# Reading an antibody interface on a coiled coil domain-containing protein

The target is a coiled coil domain-containing protein from Gemmatimonadota, and the binder is an antibody Fv.

Target sequence: MDWKAKFQDVLTDLERERDELRVRMHLAKAEARDELAKLDEKLDELRFRAGAARTEAKSAMGEIGEAAGRLADEIREGYDRVRKTL

Starting antibody, each chain numbered sequentially from 1: VH: QVQLVQSGAEVKETGESLNISCKVSGNSFTGYILSWVRQMPGNGLEWMGRIGLGSSLINYRPSFQGHVTISADKSTSTAYLQWRSLKASDTAMYYCARRGLLRAGGYGGGGAFDIWGQGTMVTVSS VL: EIVMTQSPLTLPVTPGAPASISCRSSQSLVYINGNNYLDWYLQKPGQSPQLLIYLVSNRASGVPDRFSGSGSGTDFTLKISRVEAEDVGVYYCMQDLALPDFGQGTRLEIK

Modelled complex:
Amino acid sequence: MDWKAKFQDVLTDLERERDELRVRMHLAKAEARDELAKLDEKLDELRFRAGAARTEAKSAMGEIGEAAGRLADEIREGYDRVRKTL
Amino acid sequence: QVQLVQSGAEVKETGESLNISCKVSGNSFTGYILSWVRQMPGNGLEWMGRIGLGSSLINYRPSFQGHVTISADKSTSTAYLQWRSLKASDTAMYYCARRGLLRAGGYGGGGAFDIWGQGTMVTVSS
Amino acid sequence: EIVMTQSPLTLPVTPGAPASISCRSSQSLVYINGNNYLDWYLQKPGQSPQLLIYLVSNRASGVPDRFSGSGSGTDFTLKISRVEAEDVGVYYCMQDLALPDFGQGTRLEIK
């Protein structure tokens, strides 16, 4: 199972969701802007974890994938919250 | 204008503790990531670690993990770099730097250090 | 760790002449969005580092257009079309695809 490719797919999807929301954020209230800024930090953390996975031993990949999955779900939920306020 | 204002120079002895700070001045309340960068005398730049002020997520370069602690106070937008026990080899200039949000057609992940603090010189004698 | 190798380490330049600094990474800096996460910084004598170029070729605000960057993958170049006295300092490339790594620096000198 190629966990590196799965990380890249997840990152690609989340980057697209962020870009779509940011097109409309100039009209958003401060709370939505603050939430998206916090999500930018979390997405950058997911990128760092994907970078670490490129250099990690195979035995650690399962734990990295599970933690990355939880963070990705958190980011998606955050994007859903921001979307509902638009 | 956003500025990063660091605490003043420190002269310490081996074994002492130290906490230096980096405050975001101005009225910027957007989330950002602050990094600490070391420059030993006569040497280049070395990234030590970072903290997201909004997320509280912290990352260290492995060589610094356990030797320094990075933290922040969200209410004052201030990041900290702390040693429990200084070594002579900790003598260096320490910069904080903000990760900028760079766009290639919009906000993207990853960025450059677009704002730097003025530096805090730490001198550790034995 | 991504090893960042700069050359030359010391670059004496006649005022008004062009300058070129090479930076090579031990692995590709291309992210999934197609960008190369390679930046350039200048540290003038006695000052904090300042951002010059981000994502290979984009000049930071206030940076003169005599500075330009190019490259992709693992090989990158910073060029100064006409060196001025104010350009003296140490130039660093940095990767930011993973945990940031700086090159060892290139000291630009006026001869």
């Amino acid at each position: 199972m190629d966990w590196k490719a799965k990380f890249q797919d997840v990152l690609t999807d989340l980057e697209r969701e962020r870009d779509e929301l940011r097109v409309r954020m100039h009209l958003a209230k401060a709370e939505a802007r603050d939430e998206l800024a916090k999500l930018d930090e979390k997405l950058d953390e997911l990128r760092f974890r994907a970078g670490a996975a490129r250099t990690e031993a195979k035995s650690a990949m399962g734990e990295i994938g599970e933690a990355a999955g939880r963070l990705a779900d958190e980011i998606r939920e955050g994007y859903d919250r921001v979307r509902k306020t638009l | 204008q956003v500025q990063l204002v660091q605490s003043g120079a420190e002269v310490k002895e081996t074994g002492e503790s130290l906490n230096i700070s980096c405050k975001v001045s101005g009225n910027s309340f957007t989330g950002y990531i602050l990094s600490w960068v070391r420059q030993m005398p006569g040497n280049g730049l070395e990234w030590m670690g970072r903290i997201g002020l909004g997320s509280s997520l912290i990352n260290y370069r492995p060589s610094f993990q356990g030797h320094v602690t990075i933290s922040a106070d969200k209410s004052t937008s201030t990041a900290y770099l702390q040693w429990r026990s200084l070594k002579a080899s900790d003598t260096a200039m320490y910069y904080c730097a903000r990760r900028g949000l760079l766009r290639a057609g919009g906000y993207g992940g990853g960025g450059a250090f677009d704002i730097w603090g003025q530096g805090t010189m730490v001198t550790v004698s034995s | 760790e991504i090893v960042m190798t700069q050359s030359p380490l010391t670059l004496p330049v006649t005022p008004g002449a062009p300058a070129s600094i090479s930076c090579r990474s031990s692995q590709s800096l291309v992210y999934i969005n197609g960008n190369n996460y390679l930046d350039w910084y200048l540290q003038k004598p006695g000052q904090s580092p300042q951002l010059l170029i981000y994502l290979v070729s984009n000049r930071a605000s206030g940076v003169p257009d005599r500075f330009s960057g190019s490259g992709s993958g693992t090989d990158f170049t910073l060029k100064i079309s006409r060196v001025e006295a104010e350009d003296v300092g140490v130039y660093y490339c940095m990767q930011d695809l993973a945990l940031p790594d700086f090159g060892q620096g290139t000291r630009l000198e006026i001869k």

Every structure and every outcome below is computed, not measured, so whether any of these designs really binds is unknown.

## CDR-H2 and the first mixed candidate

Problem: Gly52 sits in CDR-H2 of the heavy chain. What happens when the heavy-chain mutation G52E gives it a long, acidic side chain?

Solution: The candidate is predicted to bind far worse, and the parent sequence stays as it was. Heavy Gly52 comes only marginally near the target's Glu41. With glutamate there, the model no longer places the residue with confidence. A likely reason is charge: the mutation brings a second negative group towards Glu41.

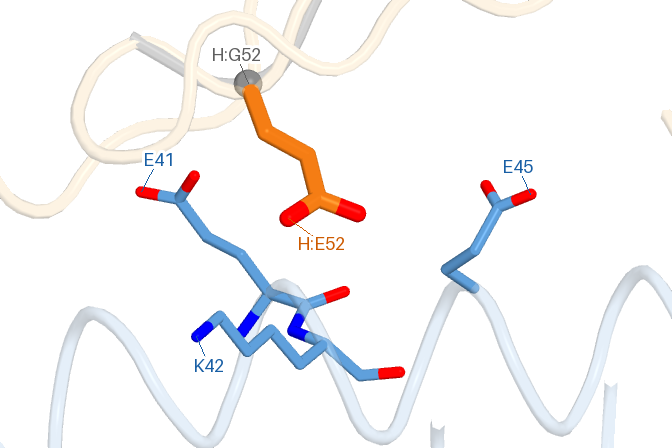
Heavy G52E, with the old side chain gray, the new one orange and target residues Glu41, Lys42 and Glu45 blue. In every panel, a dashed line is a polar contact in that particular model; the description keeps to bonds found in a majority of the models.

Problem: The next candidate carries three mutations: heavy Y32L in CDR-H1, heavy G106K in CDR-H3 and light Y31E in CDR-L1. How does the set fare together?

Solution: Predicted affinity is higher, so all three mutations join the parent sequence. Heavy residue 32 keeps its backbone hydrogen bond to the target's Glu41, with leucine as with tyrosine. Heavy residue 106 has no steady target contact before or after. Light Tyr31 packs against Leu11 and Arg47 and hydrogen-bonds to Glu15, and Glu31 holds none of these. Elsewhere, light Leu97 gains packing on Arg54, while light Ile32 loses Leu11. The contacts don't explain the gain, and the credit can't be divided among the three.

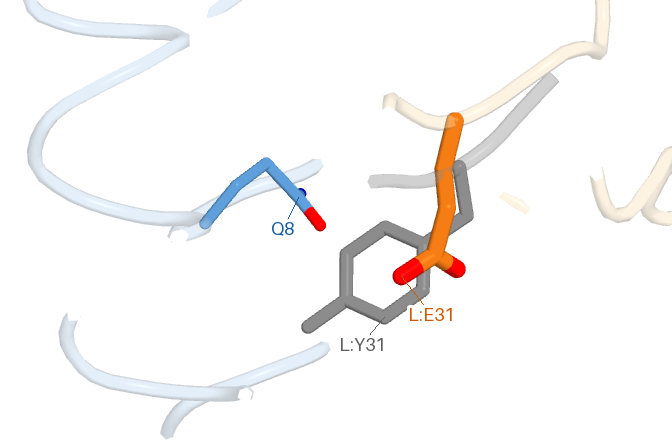
Light Y31E, shown near target residue Gln8.

## CDR-H3 and the light-chain loops

Problem: Heavy Leu102 is a greasy residue in CDR-H3. Can it become a polar, aromatic one through heavy L102H?

Solution: The mutation is predicted to leave binding about the same, and it is not carried forward. Leu102 packs against the target's Arg22, whereas His102 only grazes it. The leucine's contact with Arg22 therefore seems to contribute little.

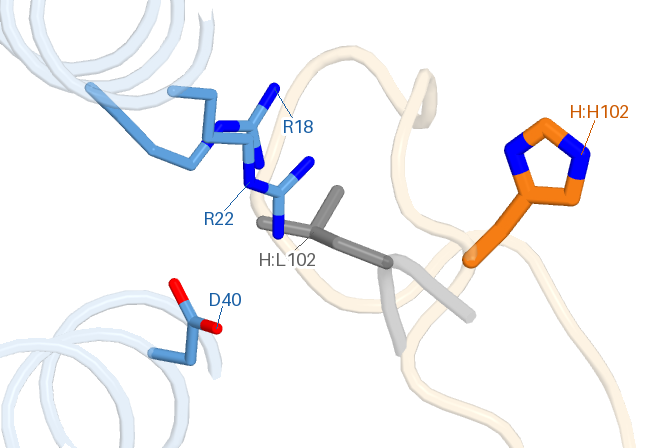
Heavy L102H, shown with target residues Arg18, Arg22 and Asp40.

Problem: Light Ala98 is a very small residue in CDR-L3. Does light A98N, which is larger and polar, suit the same place?

Solution: This candidate is predicted to bind far worse, and the parent sequence is kept. Ala98 packs against the target's Gly51, and Asn98 has no reliable predicted placement. The spot probably has little tolerance for added size and polarity.

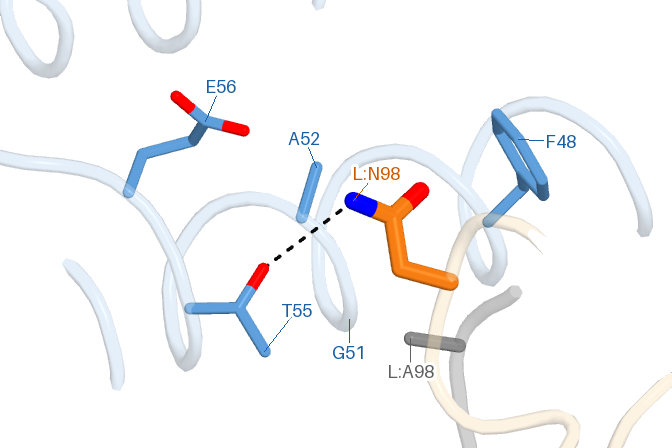
Light A98N, shown with target residues Phe48, Gly51, Ala52, Thr55 and Glu56.

Problem: Light Ile32 lies in CDR-L1. Does the shape of its greasy side chain matter, as light I32L would test?

Solution: Predicted affinity is about unchanged, and isoleucine stays. Both residues pack against the target's Gln8. The two side chains are equally hydrophobic and alike in size, which fits the flat result.

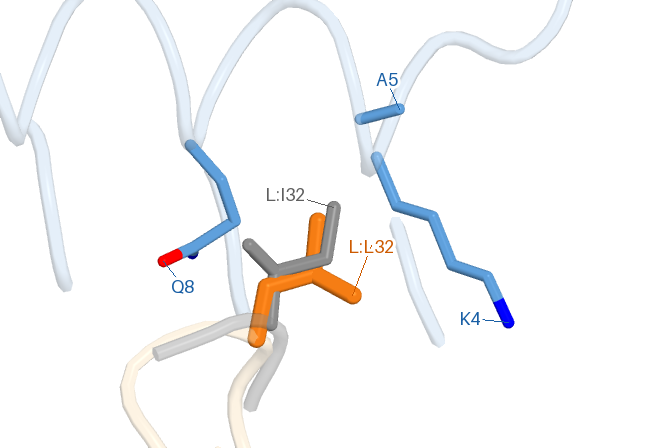
Light I32L, shown with target residues Lys4, Ala5 and Gln8.

Problem: Light Leu97 is a hydrophobic residue in CDR-L3. What if light L97N makes it polar and slightly smaller?

Solution: The mutation is predicted to diminish binding, so it is dropped. Leu97 packs against the target's Arg54. Asn97 lies only loosely near Arg47, Gly51 and Arg54. Loss of hydrophobic packing is the probable cause.

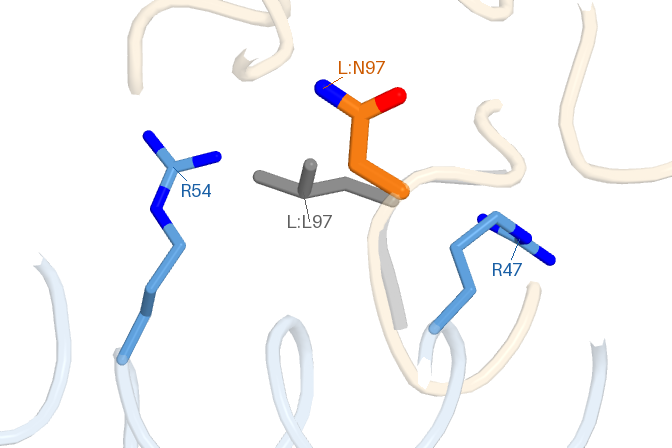
Light L97N, shown with target residues Arg47 and Arg54.

## CDR-L3 beside Phe48 and Arg54

Problem: Another three-part candidate combines heavy I33T in CDR-H1, light S28R in CDR-L1 and light L97M in CDR-L3. Does the interface accept all of them?

Solution: It is predicted to bind far worse, and none of the mutations is kept. In the parent sequence, heavy Ile33 packs against the target's Glu41 and Asp44, light Ser28 makes a backbone hydrogen bond to Arg54, and light Leu97 packs on Arg54. None of the three replacements is placed with confidence. Arg28 would bring positive charge towards Arg54, which may contribute, but the candidate cannot show which mutation does the damage.

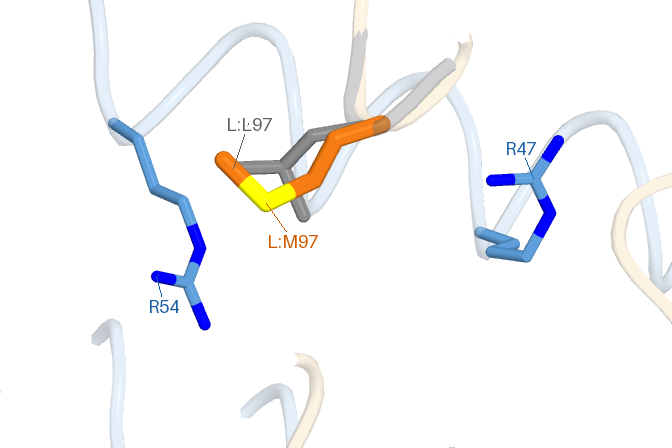
Light L97M, shown with target residues Arg47 and Arg54.

Problem: Light Leu99, also in CDR-L3, is hydrophobic but not aromatic. What does light L99Y change?

Solution: The mutation is predicted to boost binding, and Tyr99 enters the parent sequence. Leu99 packs against the target's Phe48. Tyr99 keeps that contact and adds Ala52. The larger aromatic ring probably suits this hydrophobic patch better.

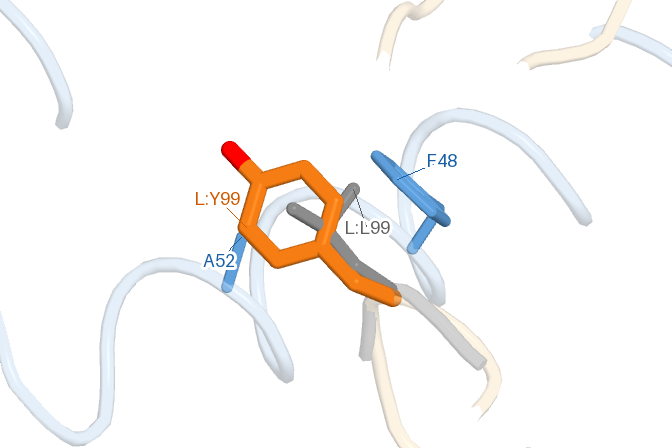
Light L99Y, shown with target residues Phe48 and Ala52.

## CDR-H3 and the tip of CDR-H2

Problem: Would a much bulkier side chain at heavy Leu101, in CDR-H3, improve matters, as in heavy L101W?

Solution: Predicted affinity is about the same, and leucine remains. Leu101 and Trp101 both pack against the target's Asp40 and Asp44. The extra bulk reaches no additional partner, which may be why nothing is gained.

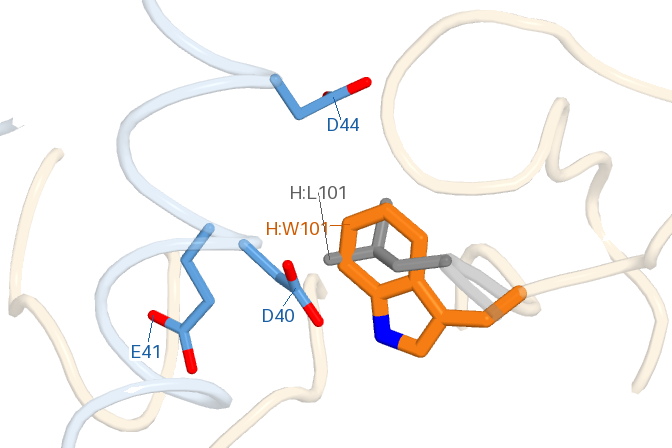
Heavy L101W, shown with target residues Asp40, Glu41 and Asp44.

Problem: Heavy Gly54 is in CDR-H2 and has no side chain to offer. Does the smallest possible addition, heavy G54A, help?

Solution: The candidate is predicted to bind about as well as the parent sequence, which is unchanged. Residue 54 keeps its backbone hydrogen bond to the target's Glu41, and Ala54 also packs on Ala37 and Lys38. In exchange, heavy Thr30 loses its packing on those same two residues. Heavy Gly31 swaps a backbone hydrogen bond to Glu41 for one to Asp40, and heavy Phe29 gains one to Arg22. The gains and losses appear to offset each other.

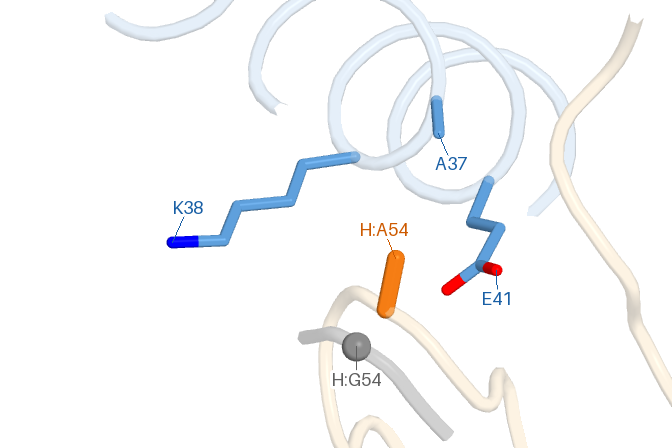
Heavy G54A, shown with target residues Ala37, Lys38 and Glu41.

Problem: Now heavy G54T in CDR-H2 comes with light E31Y in CDR-L1 and light Y99L in CDR-L3. The last two restore residues of the starting antibody. What does the combination do?

Solution: Predicted affinity is far lower, and the parent sequence stands. Thr54 packs on the target's Lys38 and adds a side-chain hydrogen bond to Glu41 beside the backbone one. Light Tyr31 trades a hydrogen bond to Gln8 for one to Glu15, with packing on Glu15 and Arg47. Light Leu99 keeps Phe48 but loses Ala52. Heavy Thr30 and Gly31 also lose contacts with Ala37, Lys38 and Glu41. Undoing Tyr99 probably accounts for some of the loss, but the shares of the other two remain unknown.

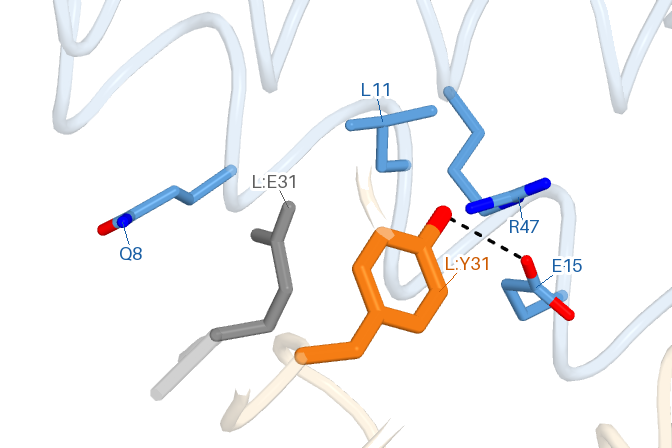
Light E31Y, shown with target residues Gln8, Leu11, Glu15 and Arg47.

## CDR-L1 and CDR-H2 revisited

Problem: Light Val30 is a small hydrophobic residue in CDR-L1. Can light V30W make more of its position?

Solution: Binding is predicted to be about the same, and valine stays. Residue 30 only skirts the target's Arg54 in either form. Two contacts appear elsewhere: a backbone hydrogen bond from heavy Tyr107 to Arg18 and a salt bridge from light Glu31 to Arg54. The contacts don't explain why these bring no predicted benefit.

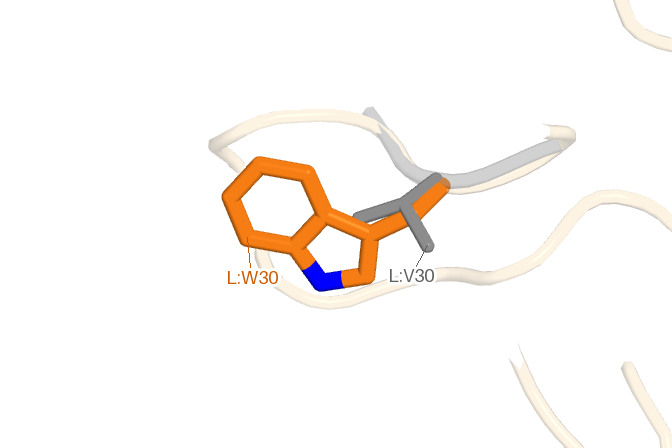
Light V30W, at a position with no target residue close enough to be drawn.

Problem: Heavy Leu53 is a CDR-H2 neighbor of Gly54. Is an aromatic side chain welcome there, as in heavy L53Y?

Solution: The candidate is predicted to bind worse and is set aside. Residue 53 keeps its backbone hydrogen bond to the target's Glu41, while heavy Thr30 loses its packing on Lys38. That lost contact explains the result only in part, if at all.

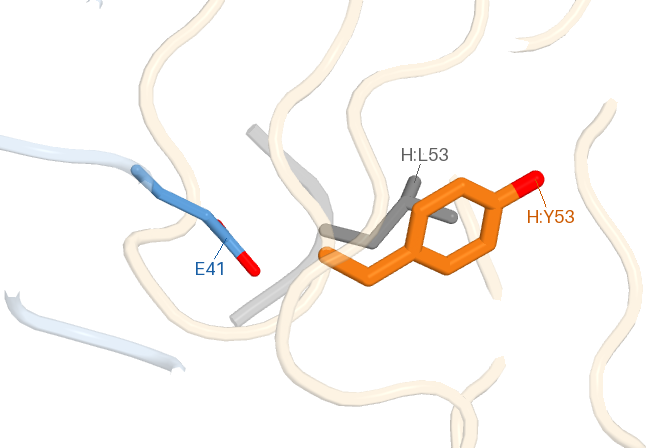
Heavy L53Y, shown with target residue Glu41.

## Charged and polar anchors

Problem: One candidate joins heavy G31F in CDR-H1, heavy R99Y in CDR-H3 and light E31T in CDR-L1. Can the interface do without the two charged side chains and the glycine?

Solution: It is predicted to bind far worse, leaving the parent sequence in place. Heavy Gly31 makes a backbone hydrogen bond to the target's Glu41, and light Glu31 hydrogen-bonds to Gln8. Heavy Arg99 forms a salt bridge with Asp44, despite lying near the like-charged Arg47. None of the replacements is confidently placed. Tyrosine cannot replace arginine's charge, a plausible part of the loss, though the mutations are not separated.

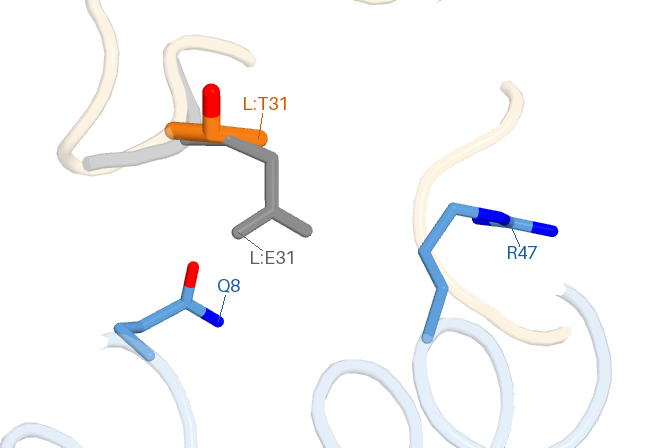
Light E31T, shown with target residues Gln8 and Arg47.

Problem: Heavy Asn59 is a polar residue in CDR-H2. Will a hydrophobic side chain do, as in heavy N59V?

Solution: The mutation is predicted to diminish binding greatly, and asparagine stays. Asn59 hydrogen-bonds to the target's Glu45 and packs on Phe48. Val59 keeps only the packing. The lost hydrogen bond is the likely cause.

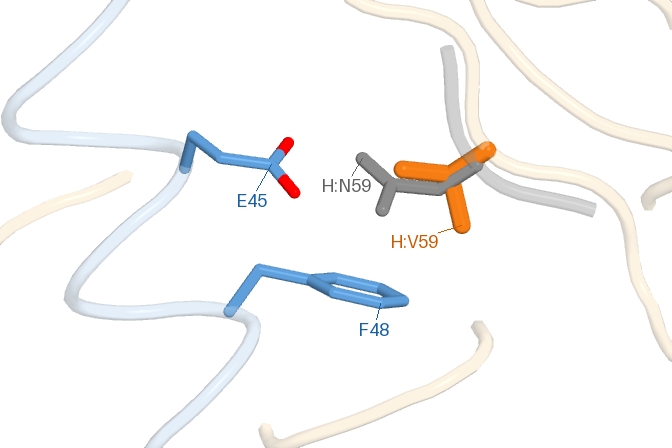
Heavy N59V, shown with target residues Glu45 and Phe48.

Problem: Heavy residue 54 comes up once more, alone. What does a polar side chain do there, in heavy G54N?

Solution: This candidate is predicted to bind better and becomes the new parent sequence. Asn54 keeps the backbone hydrogen bond to the target's Glu41, adds a side-chain one, and packs on Ala37, Lys38 and Glu41. Heavy Phe29 gains Met25 and heavy Leu101 gains Arg18, while heavy Thr30 loses Ala37 and Lys38. Heavy Gly31 shifts its backbone hydrogen bond from Glu41 to Asp40. The added polar contact, which alanine cannot make, probably helps.

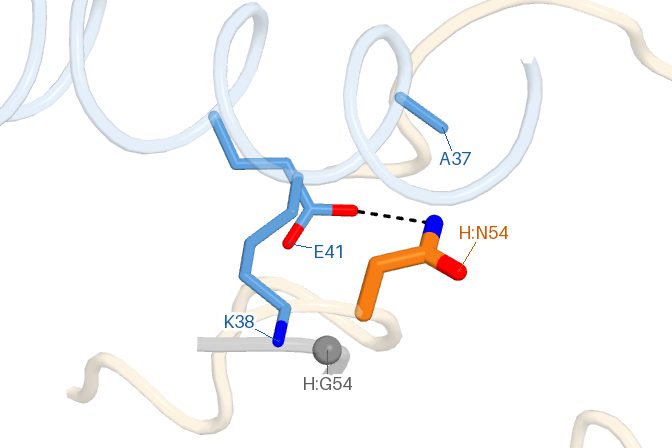
Heavy G54N, shown with target residues Ala37, Lys38 and Glu41.

This last candidate is the overall best, and its predicted affinity is far higher than that of the starting antibody. It carries heavy Y32L, G54N and G106K with light Y31E and L99Y.

Final antibody: VH: QVQLVQSGAEVKETGESLNISCKVSGNSFTGLILSWVRQMPGNGLEWMGRIGLNSSLINYRPSFQGHVTISADKSTSTAYLQWRSLKASDTAMYYCARRGLLRAGKYGGGGAFDIWGQGTMVTVSS VL: EIVMTQSPLTLPVTPGAPASISCRSSQSLVEINGNNYLDWYLQKPGQSPQLLIYLVSNRASGVPDRFSGSGSGTDFTLKISRVEAEDVGVYYCMQDLAYPDFGQGTRLEIK

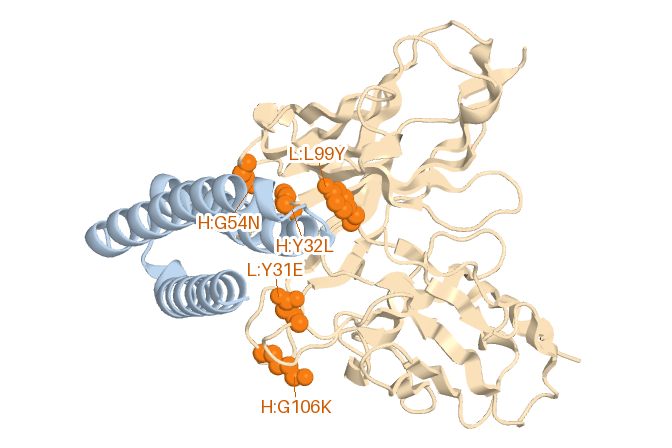
The whole final complex, with the target pale blue, the binder pale orange and the changed side chains as orange spheres.

## What this target wants from a binder

The predictions favor a heavy chain that answers the target's acidic stretch, Glu41, Asp44 and Glu45, with positive and polar groups. Arg50 and Arg99 form salt bridges there, and Asn59 appears to need its polar side chain. At heavy 54, asparagine is favored over glycine, while alanine is neutral. Threonine was tried only in a mixed candidate, so its own effect is unclear. Extra negative charge at heavy 52 is best avoided, as is tyrosine at heavy 53.

The light chain does best with hydrophobic contact around Phe48, Ala52 and Arg54. That means an aromatic residue at 99, leucine rather than asparagine at 97, and small alanine at 98. Light 32 accepts either isoleucine or leucine. Glutamate at light 31 belongs to the best design and is modelled in a salt bridge with Arg54, but its effect was never isolated.

Heavy 101 and 102 and light 30 tolerate the single changes tried, so they offer less leverage. The losses at heavy 31, 33 and 99 and light 28 came only in mixed candidates, so caution there is sensible but unproven.